# Side-chain substitutions in a nanobody designed against LEC2

The starting design was a 126-residue nanobody directed at LEC2, a B3 domain-containing transcription factor from rosids. Binding is inferred throughout from computed structures, with nothing measured. Residues are numbered sequentially along each chain, without an antibody numbering scheme.

Target sequence: MSTFDNKKLRVLCEKELKNSDVGSLGRIVLPKRDAEANLPKLSDKEGIVVQMRDVFSMQSWSFKYKFWSNNKSRMYVLENTGEFVKQNGAEIGDFLTIYEDESKNLYFAMNGNSGLEHHHHHH

Starting nanobody: QVQLVESGGGLVQAGDSLRLSCAASGRTFSIRATAWFRQAPGKEREFVAAIERFNGKTYYADSVRGRFTISKDNAKNTVNLRMNSLKSEDTAIYYCAAVVEVNALGVDNLGMYQYWGQGTQVTVSS

Here is the predicted structure of the unmutated complex.
């Protein structure tokens, strides 16, 4: 087998999709702990556009990454996710995993068994 | 750790069909995608087709699109390649490969795959 460059990926966020994430709202709620620990820091409520590549197809997707505040907490979301959900066939119970490489480029994969009893890279 | 075993190769005539199977064993729940590559004598190993384990999304090299169909049977831990309208140019050793550890190389890159079978010969005579 010839040697090829291999990008090492770090997991930033794992989200089990809920009904609202795959519905018509066009947004996916991200786990607060993962977002605050690993995703780009957000300085204001307008958020930022982030690009992520599908690790398999290398197709690039753009999302609005932002938060909503309440009295004690932030809720982090990706917006503009409708087409992404449709094209990837995302269903309730699937996991969206977000990764970064050493250059801080973002990637994602859809995982059908990244749930707690099926995790293979977090435990 | 995953083991992959290909089967279904053989000698056929141009225009015939053939079905390859890749049987996985070991930690098969860890597989994220499975692919077929092929290598003809004197040529580099090239991508043929791939399928993602969970969402079933498929990918094909341009040279086989429309003629080959990749499919999976998760209950049997197998991935199959149905090859129709075979041509002499399809003569090669066909290898099954699996990715367990996701990386950012894409399904058509040899380096994406950590596990490989020993290959099965397909020979298409005119």
């Amino acid at each position: 087998m010839s040697t090829f460059d291999n990008k090492k990926l770090r997991v930033l966020c794992e989200k089990e999709l809920k009904n609202s994430d795959v519905g018509s709202l066009g947004r996916i709620v991200l786990p607060k702990r993962d977002a605050e620990a690993n995703l780009p820091k957000l300085s204001d409520k307008e958020g930022i556009v982030v690009q992520m590549r599908d690790v398999f197809s290398m197709q690039s997707w753009s999302f609005k990454y932002k938060f909503w505040s309440n009295n004690k907490s932030r809720m982090y979301v990706l917006e503009n996710t409708g087409e992404f959900v449709k094209q990837n066939g995302a269903e309730i119970g699937d996991f969206l995993t977000i990764y970064e490489d050493e250059s801080k480029n973002l990637y994602f994969a859809m995982n059908g068994n990244s749930g707690l009893e099926h995790h293979h890279h977090h435990h | 750790q995953v083991q992959l075993v290909e089967s279904g190769g053989g000698l056929v005539q141009a225009g015939d069909s053939l079905r390859l199977s890749c049987a996985a064993s070991g930690r098969t729940f860890s597989i994220r995608a499975t692919a077929w590559f092929r290598q003809a004598p004197g040529k580099e190993r090239e991508f043929v087709a791939a399928i993602e384990r969970f969402n079933g999304k498929t990918y094909y090299a341009d040279s086989v699109r429309g003629r080959f169909t990749i499919s999976k049977d998760n209950a049997k831990n197998t991935v199959n390649l149905r090859m129709n309208s075979l041509k002499s140019e399809d003569t090669a050793i066909y290898y099954c490969a699996a990715v367990v550890e996701v990386n950012a190389l894409g399904v058509d890159n040899l380096g994406m795959y950590q596990y490989w079978g020993q290959g099965t010969q397909v020979t298409v005579s005119s």

The nanobody sat around F56, a loop residue of the target, enclosing it with R32 and A33 from CDR1, E52 from CDR2, and V107 and M112 from CDR3. On one side, CDR2 reached target N111 and G112. On the other, CDR3 lay along the target's N-terminal segment. Binder E52 was also close to the like-charged target D54.

## 1. Design with F29G

Binder F29, in CDR1, had no persistent contact with the target. Following F29G, predicted binding was essentially unaltered. The glycine made no contact either, suggesting that the ring contributed little to the interface. The substitution was not kept.

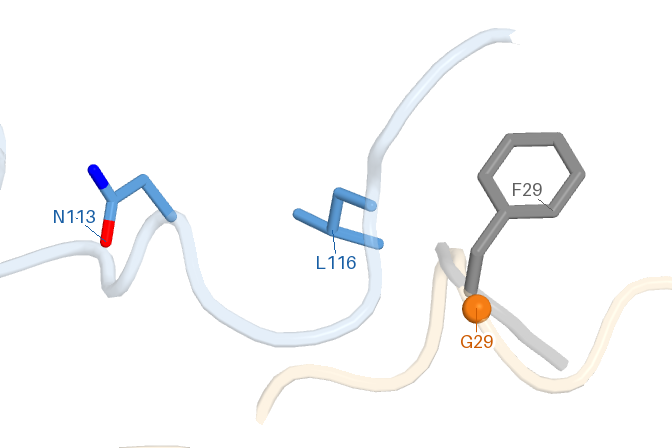
F29G is shown with target N113 and L116, with the old side chain in gray, the new in orange and target residues in blue. Each close-up shows one of several predicted models, with close polar atoms joined by dashes; a bond that most other predictions lack is treated as absent in the text.

## 2. Design with A33M and N109V

Binder A33 rested against target F56, while N109 in CDR3 grazed target F4. After both substitutions, the nanobody was predicted to bind far more loosely than the starting design. It could not be placed reliably, so its contacts are unknown. Methionine may have crowded F56, but the loss of the polar asparagine could also have been responsible.

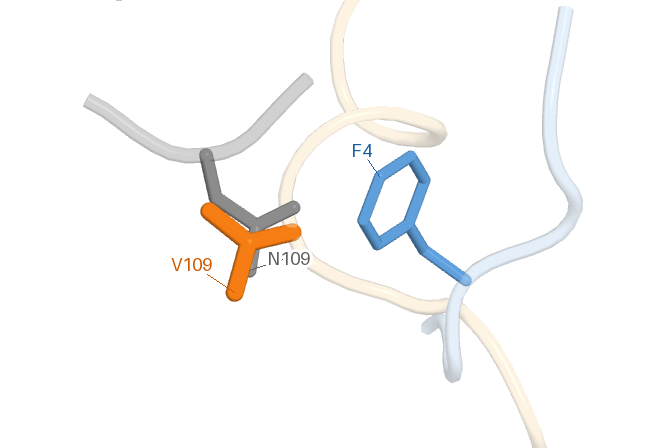
N109V is shown near target F4, with the variant overlaid on the earlier design's pose.

## 3. Design with S30D and V107F

Binder S30, in CDR1, made no regular target contact, whereas V107 lay against target F56 and shared a backbone hydrogen bond with it. The pair compromised predicted affinity. F107 kept both interactions and reached target S57, D30 remained uninvolved, and binder L105 lost target N6. The larger ring may have disturbed CDR3, although an effect of the added charge cannot be excluded.

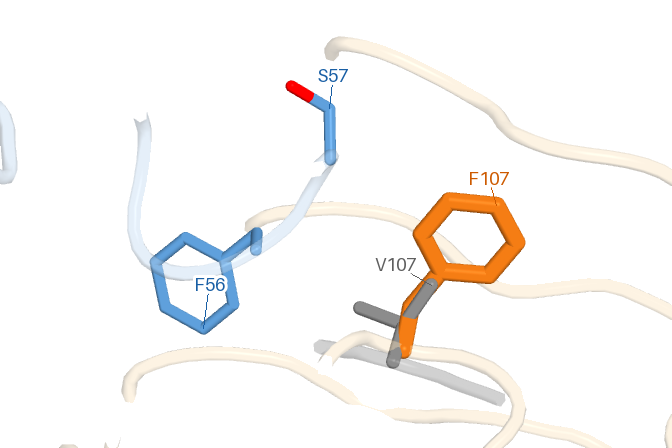
V107F is shown with target F56 and S57.

## 4. Design with Y59F

Binder Y59, in CDR2, leaned on target S57. Upon Y59F, the complex was predicted to form more readily, and this became the best design so far. F59 still met S57, but CDR3 settled differently. Binder V99 gained target F56, and L105 exchanged N6 for V55 and M58, while A104 lost L9 and Y107. The hydroxyl had no evident partner on the target, so removing it may have allowed a better nonpolar fit.

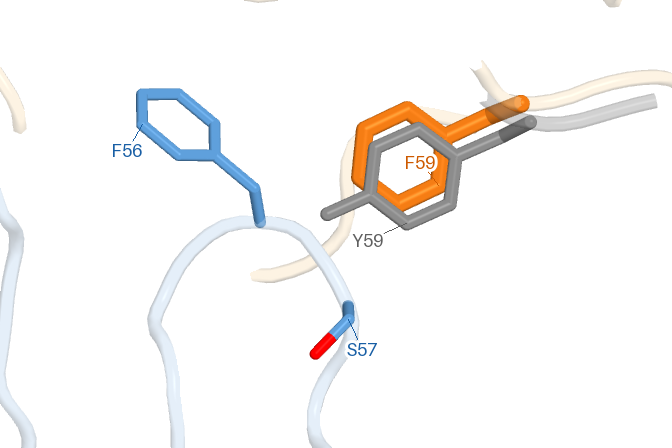
Y59F is shown with target F56 and S57.

## 5. Design with R27F and L110V

Binder R27, in CDR1, stood clear of the target, while L110 in CDR3 lay against target F4. Following these substitutions, modelled binding was reduced relative to the Y59F design. Neither new residue held a target contact, and the nanobody shifted, parting binder V99 from target F56 and L105 from V55. Valine may have been too short to reach F4, though R27F was not tested separately.

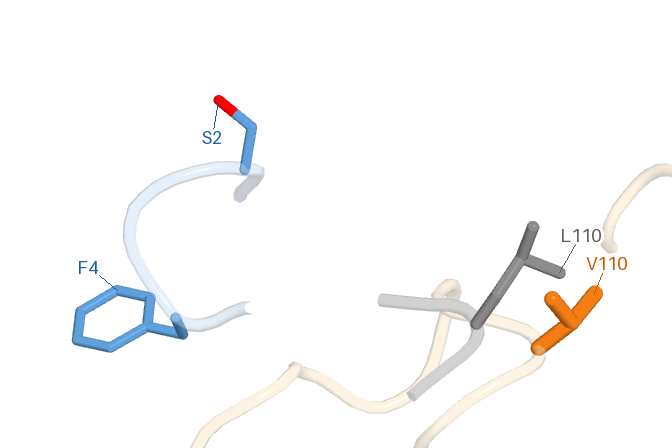
L110V is shown with target S2 and F4.

## 6. Design with R32A

In the best design so far, binder R32 brushed target F56, Y99, A109 and N111. After R32A, the nanobody was expected to bind much more loosely. Alanine retained only a faint contact with F56, and the pose moved, undoing the contacts that binder V99 and L105 had gained with Y59F. Despite its light contacts, the arginine seems to have braced the nanobody against the target's strands.

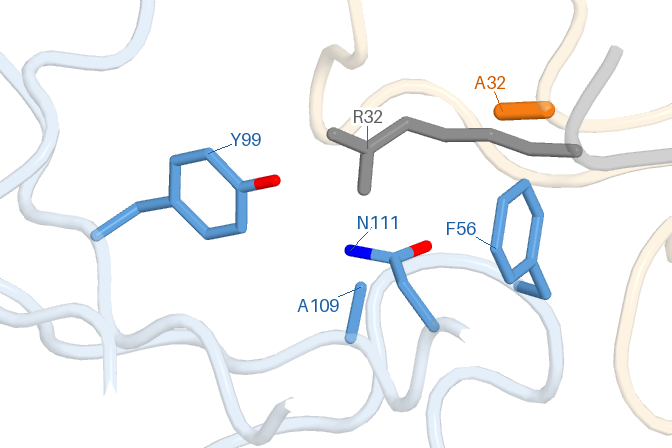
R32A is shown with target F56, Y99, A109 and N111.

## 7. Design with F54W and L110I

Binder F54 covered target N111 and G112, and L110 adjoined target F4. Together, the substitutions lowered predicted affinity. Tryptophan kept the same partners, but isoleucine lost F4, and binder L105 slipped from target V55 and M58. Because isoleucine and valine both branch close to the backbone, leucine's shape may have mattered at position 110, though the tryptophan's bulk could also have been costly.

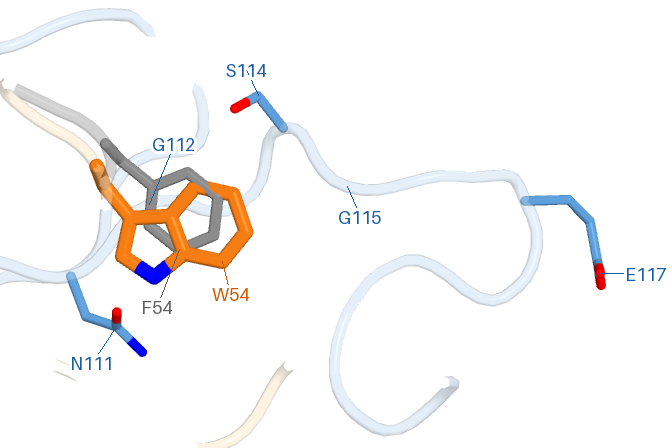
F54W is shown with target N111, G112, S114, G115 and E117.

## 8. Design with R32L

This substitution replaced binder R32, which lightly touched target F56, Y99, A109 and N111. Upon R32L, the complex was expected to form about as readily, and arginine was retained. The leucine settled against N111. Set beside the alanine result, this suggested that the position needed enough bulk to reach the target's strand more than it needed positive charge.

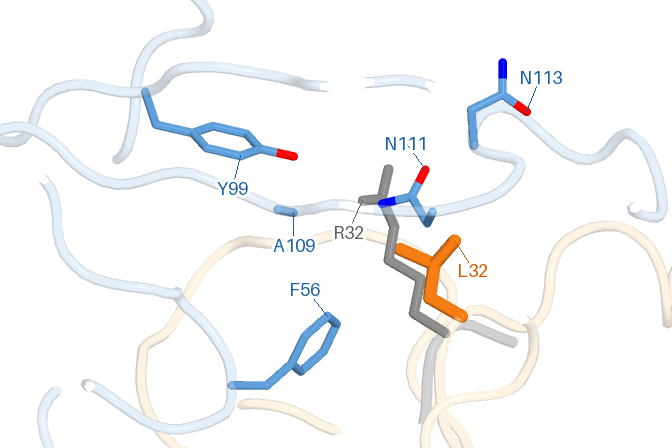
R32L is shown with target F56, Y99, A109, N111 and N113.

## 9. Design with N103H and A104L

In CDR3, binder N103 shared a backbone hydrogen bond with target K7, and A104 skimmed target D5, N6, K7, L9 and V55. Following the two substitutions, predicted binding was greatly reduced. No dependable pose emerged. With so many neighbours around the alanine, leucine may simply not have fitted, but the histidine's share is unknown.

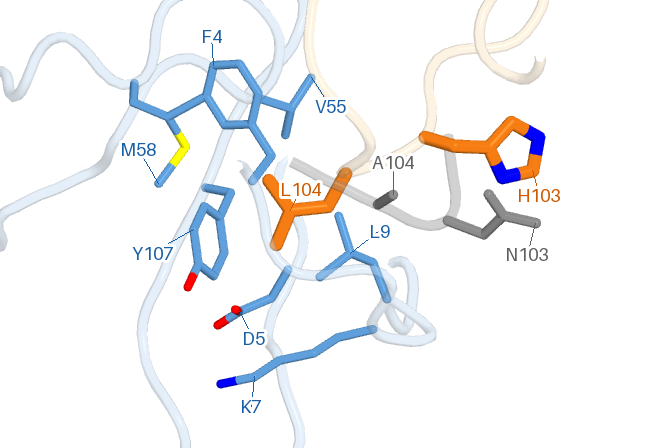
A104L and N103H are shown with target F4, D5, K7, L9, V55, M58 and Y107.

## 10. Design with N103R and D108S

Binder N103 again began with its backbone bond to target K7, while D108 in CDR3 had no lasting target contact. After these substitutions, the nanobody was predicted to bind more tightly, and both were carried forward with Y59F. R103 lacked that bond and only brushed target N6, K7 and L9, while S108 remained free. Elsewhere, binder F54 gained target N88. These contacts do not readily explain the gain, although the more positive loop may have suited a site containing acidic residues.

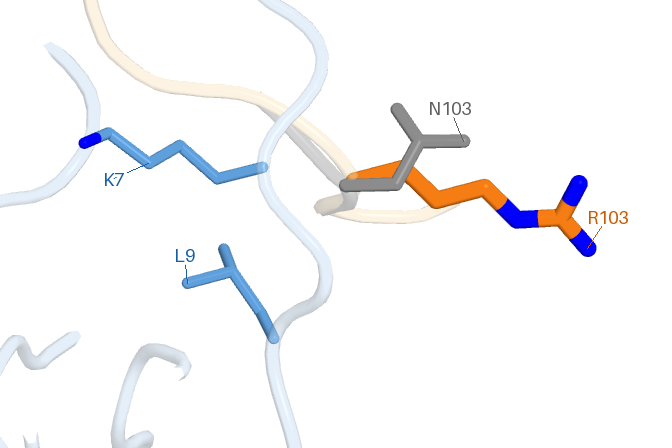
N103R is shown with target K7 and L9.

## 11. Design with R32K and N55D

Binder R32 now rested on target N111, and N55 in CDR2 just reached target N88. The pair severely compromised predicted affinity. Lysine only grazed target F56, aspartate lost contact, and the nanobody shifted, pulling binder F54 from target N88, D94 and M110. Lysine may have missed the support at N111 that arginine and leucine provided, or the new acid may have been unwelcome near target D94.

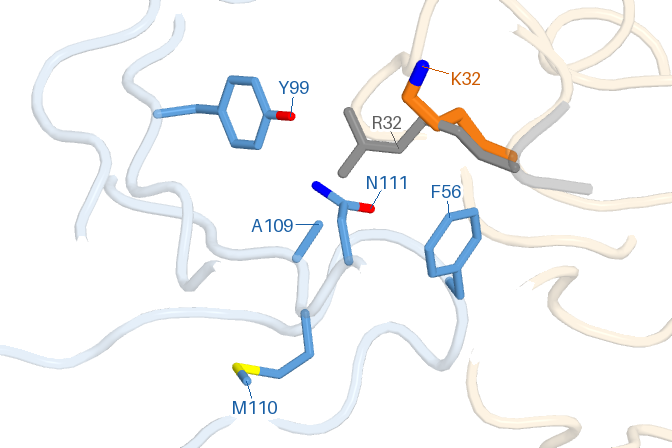
R32K is shown with target F56, Y99, A109, M110 and N111.

## 12. Design with A104V and N109K

Binder A104 lightly met target N6, K7, L9 and V55, while N109 hydrogen-bonded to the backbone of target D5. Upon substitution of both, the complex was predicted to form far less readily. Both new residues contacted D5, the lysine through a salt bridge, yet binder F54 again lost target N88, D94 and M110. A local gain may thus have come at the expense of the opposite edge of the interface.

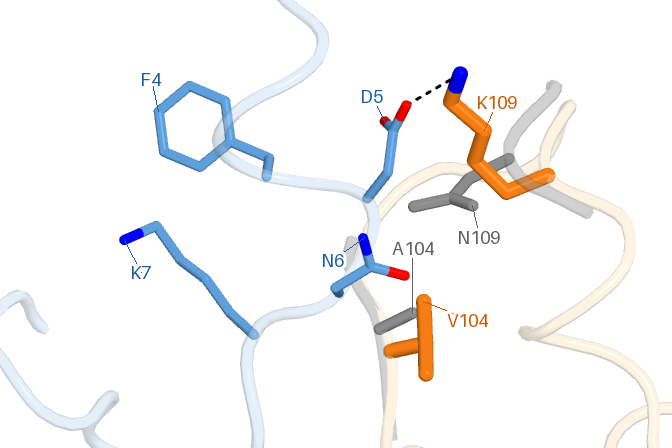
A104V and N109K are shown with target F4, D5, N6 and K7.

## 13. Design with F54Y and G106A

Binder F54 lay among target N88, D94, M110, N111 and G112, and G106 in CDR3 shared a backbone hydrogen bond with target V55. Following these substitutions, predicted binding was enhanced, making this the best design so far. Tyrosine kept the ring's contacts and added a hydrogen bond to D94, while alanine preserved the bond to V55. The hydroxyl plausibly suited the acidic partner, and alanine may have stiffened the loop, but their contributions were not separated.

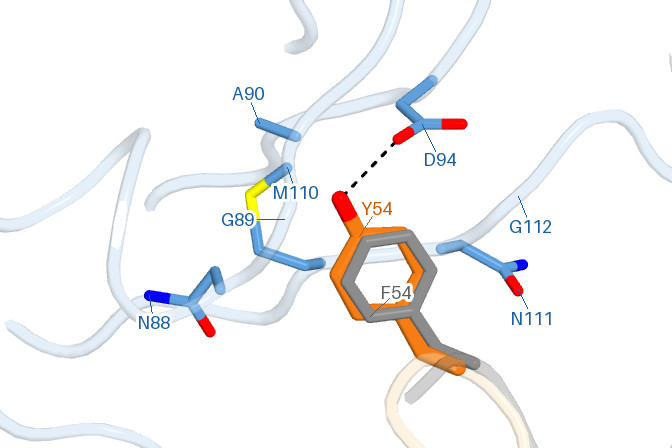
F54Y is shown with target N88, G89, A90, D94, M110, N111 and G112.

## 14. Design with Y54K and F59G

Binder Y54 occupied the patch around target D94 and N111, and F59 lay against target S57. After both substitutions, the nanobody was expected to bind far more loosely. Its position on the target was too uncertain to interpret. Removing both aromatic rings from CDR2 probably sacrificed more packing than a lysine near D94 could repay.

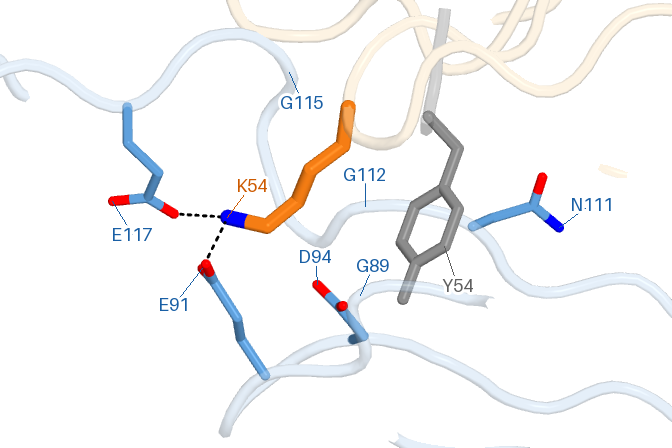
Y54K is shown with target G89, E91, D94, N111, G112, G115 and E117.

## 15. Design with Y54F and N109A

Binder Y54 was hydrogen-bonded to target D94, while N109 grazed target D5 and N6. The two substitutions weakened predicted affinity. Phenylalanine kept the surrounding contacts without the hydrogen bond, alanine only brushed D5, and binder R32 and A33 lost their hold on target F56. This was consistent with a useful hydroxyl at position 54, although the loss of asparagine may also have counted.

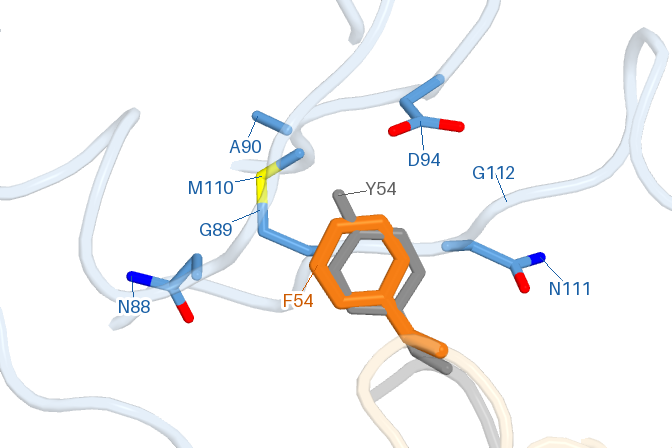
Y54F is shown with target N88, G89, A90, D94, M110, N111 and G112.

## The best design and what the target favored

Design 13 was the best overall, combining F54Y, Y59F, N103R, G106A and D108S. Its interface was modelled with confidence, and its predicted binding was far better than that of the starting design.

Final nanobody: QVQLVESGGGLVQAGDSLRLSCAASGRTFSIRATAWFRQAPGKEREFVAAIERYNGKTFYADSVRGRFTISKDNAKNTVNLRMNSLKSEDTAIYYCAAVVEVRALAVSNLGMYQYWGQGTQVTVSS

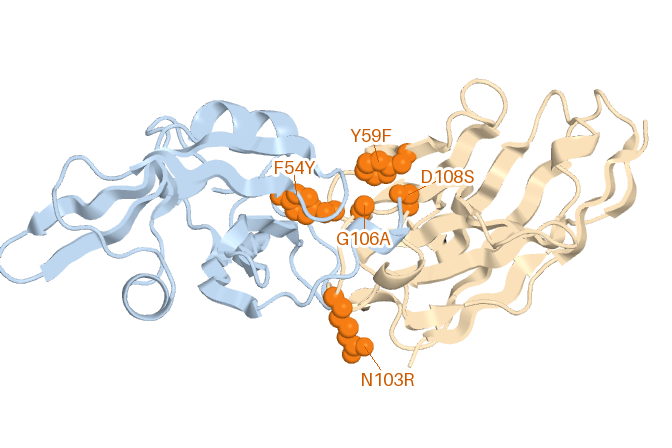
The whole final complex is shown with the target in pale blue, the nanobody in pale orange and the side chains that differ from the start as orange spheres.

The predictions favored a close fit around target F56, supplied by binder R32, A33, E52, V107 and M112. Beside it, the backbone of A106 and V107 bonded to target V55 and F56, and L105 lay against target K7, L9, V55, M58 and Y107. Single substitutions gave the clearest guidance: phenylalanine over tyrosine at binder position 59, and a side chain able to reach target N111 at position 32, where arginine or leucine served and alanine did not.

Paired substitutions gave more tentative support for tyrosine at binder position 54, facing target D94, and for keeping R103, A106 and S108. They also argued against enlarging A33, A104 or V107, replacing N109, placing valine or isoleucine at position 110, combining R32K with N55D, or stripping CDR2 of its aromatic rings. Overall, the predictions favored changes that kept both edges of the interface seated over new contacts gained by loosening one of them.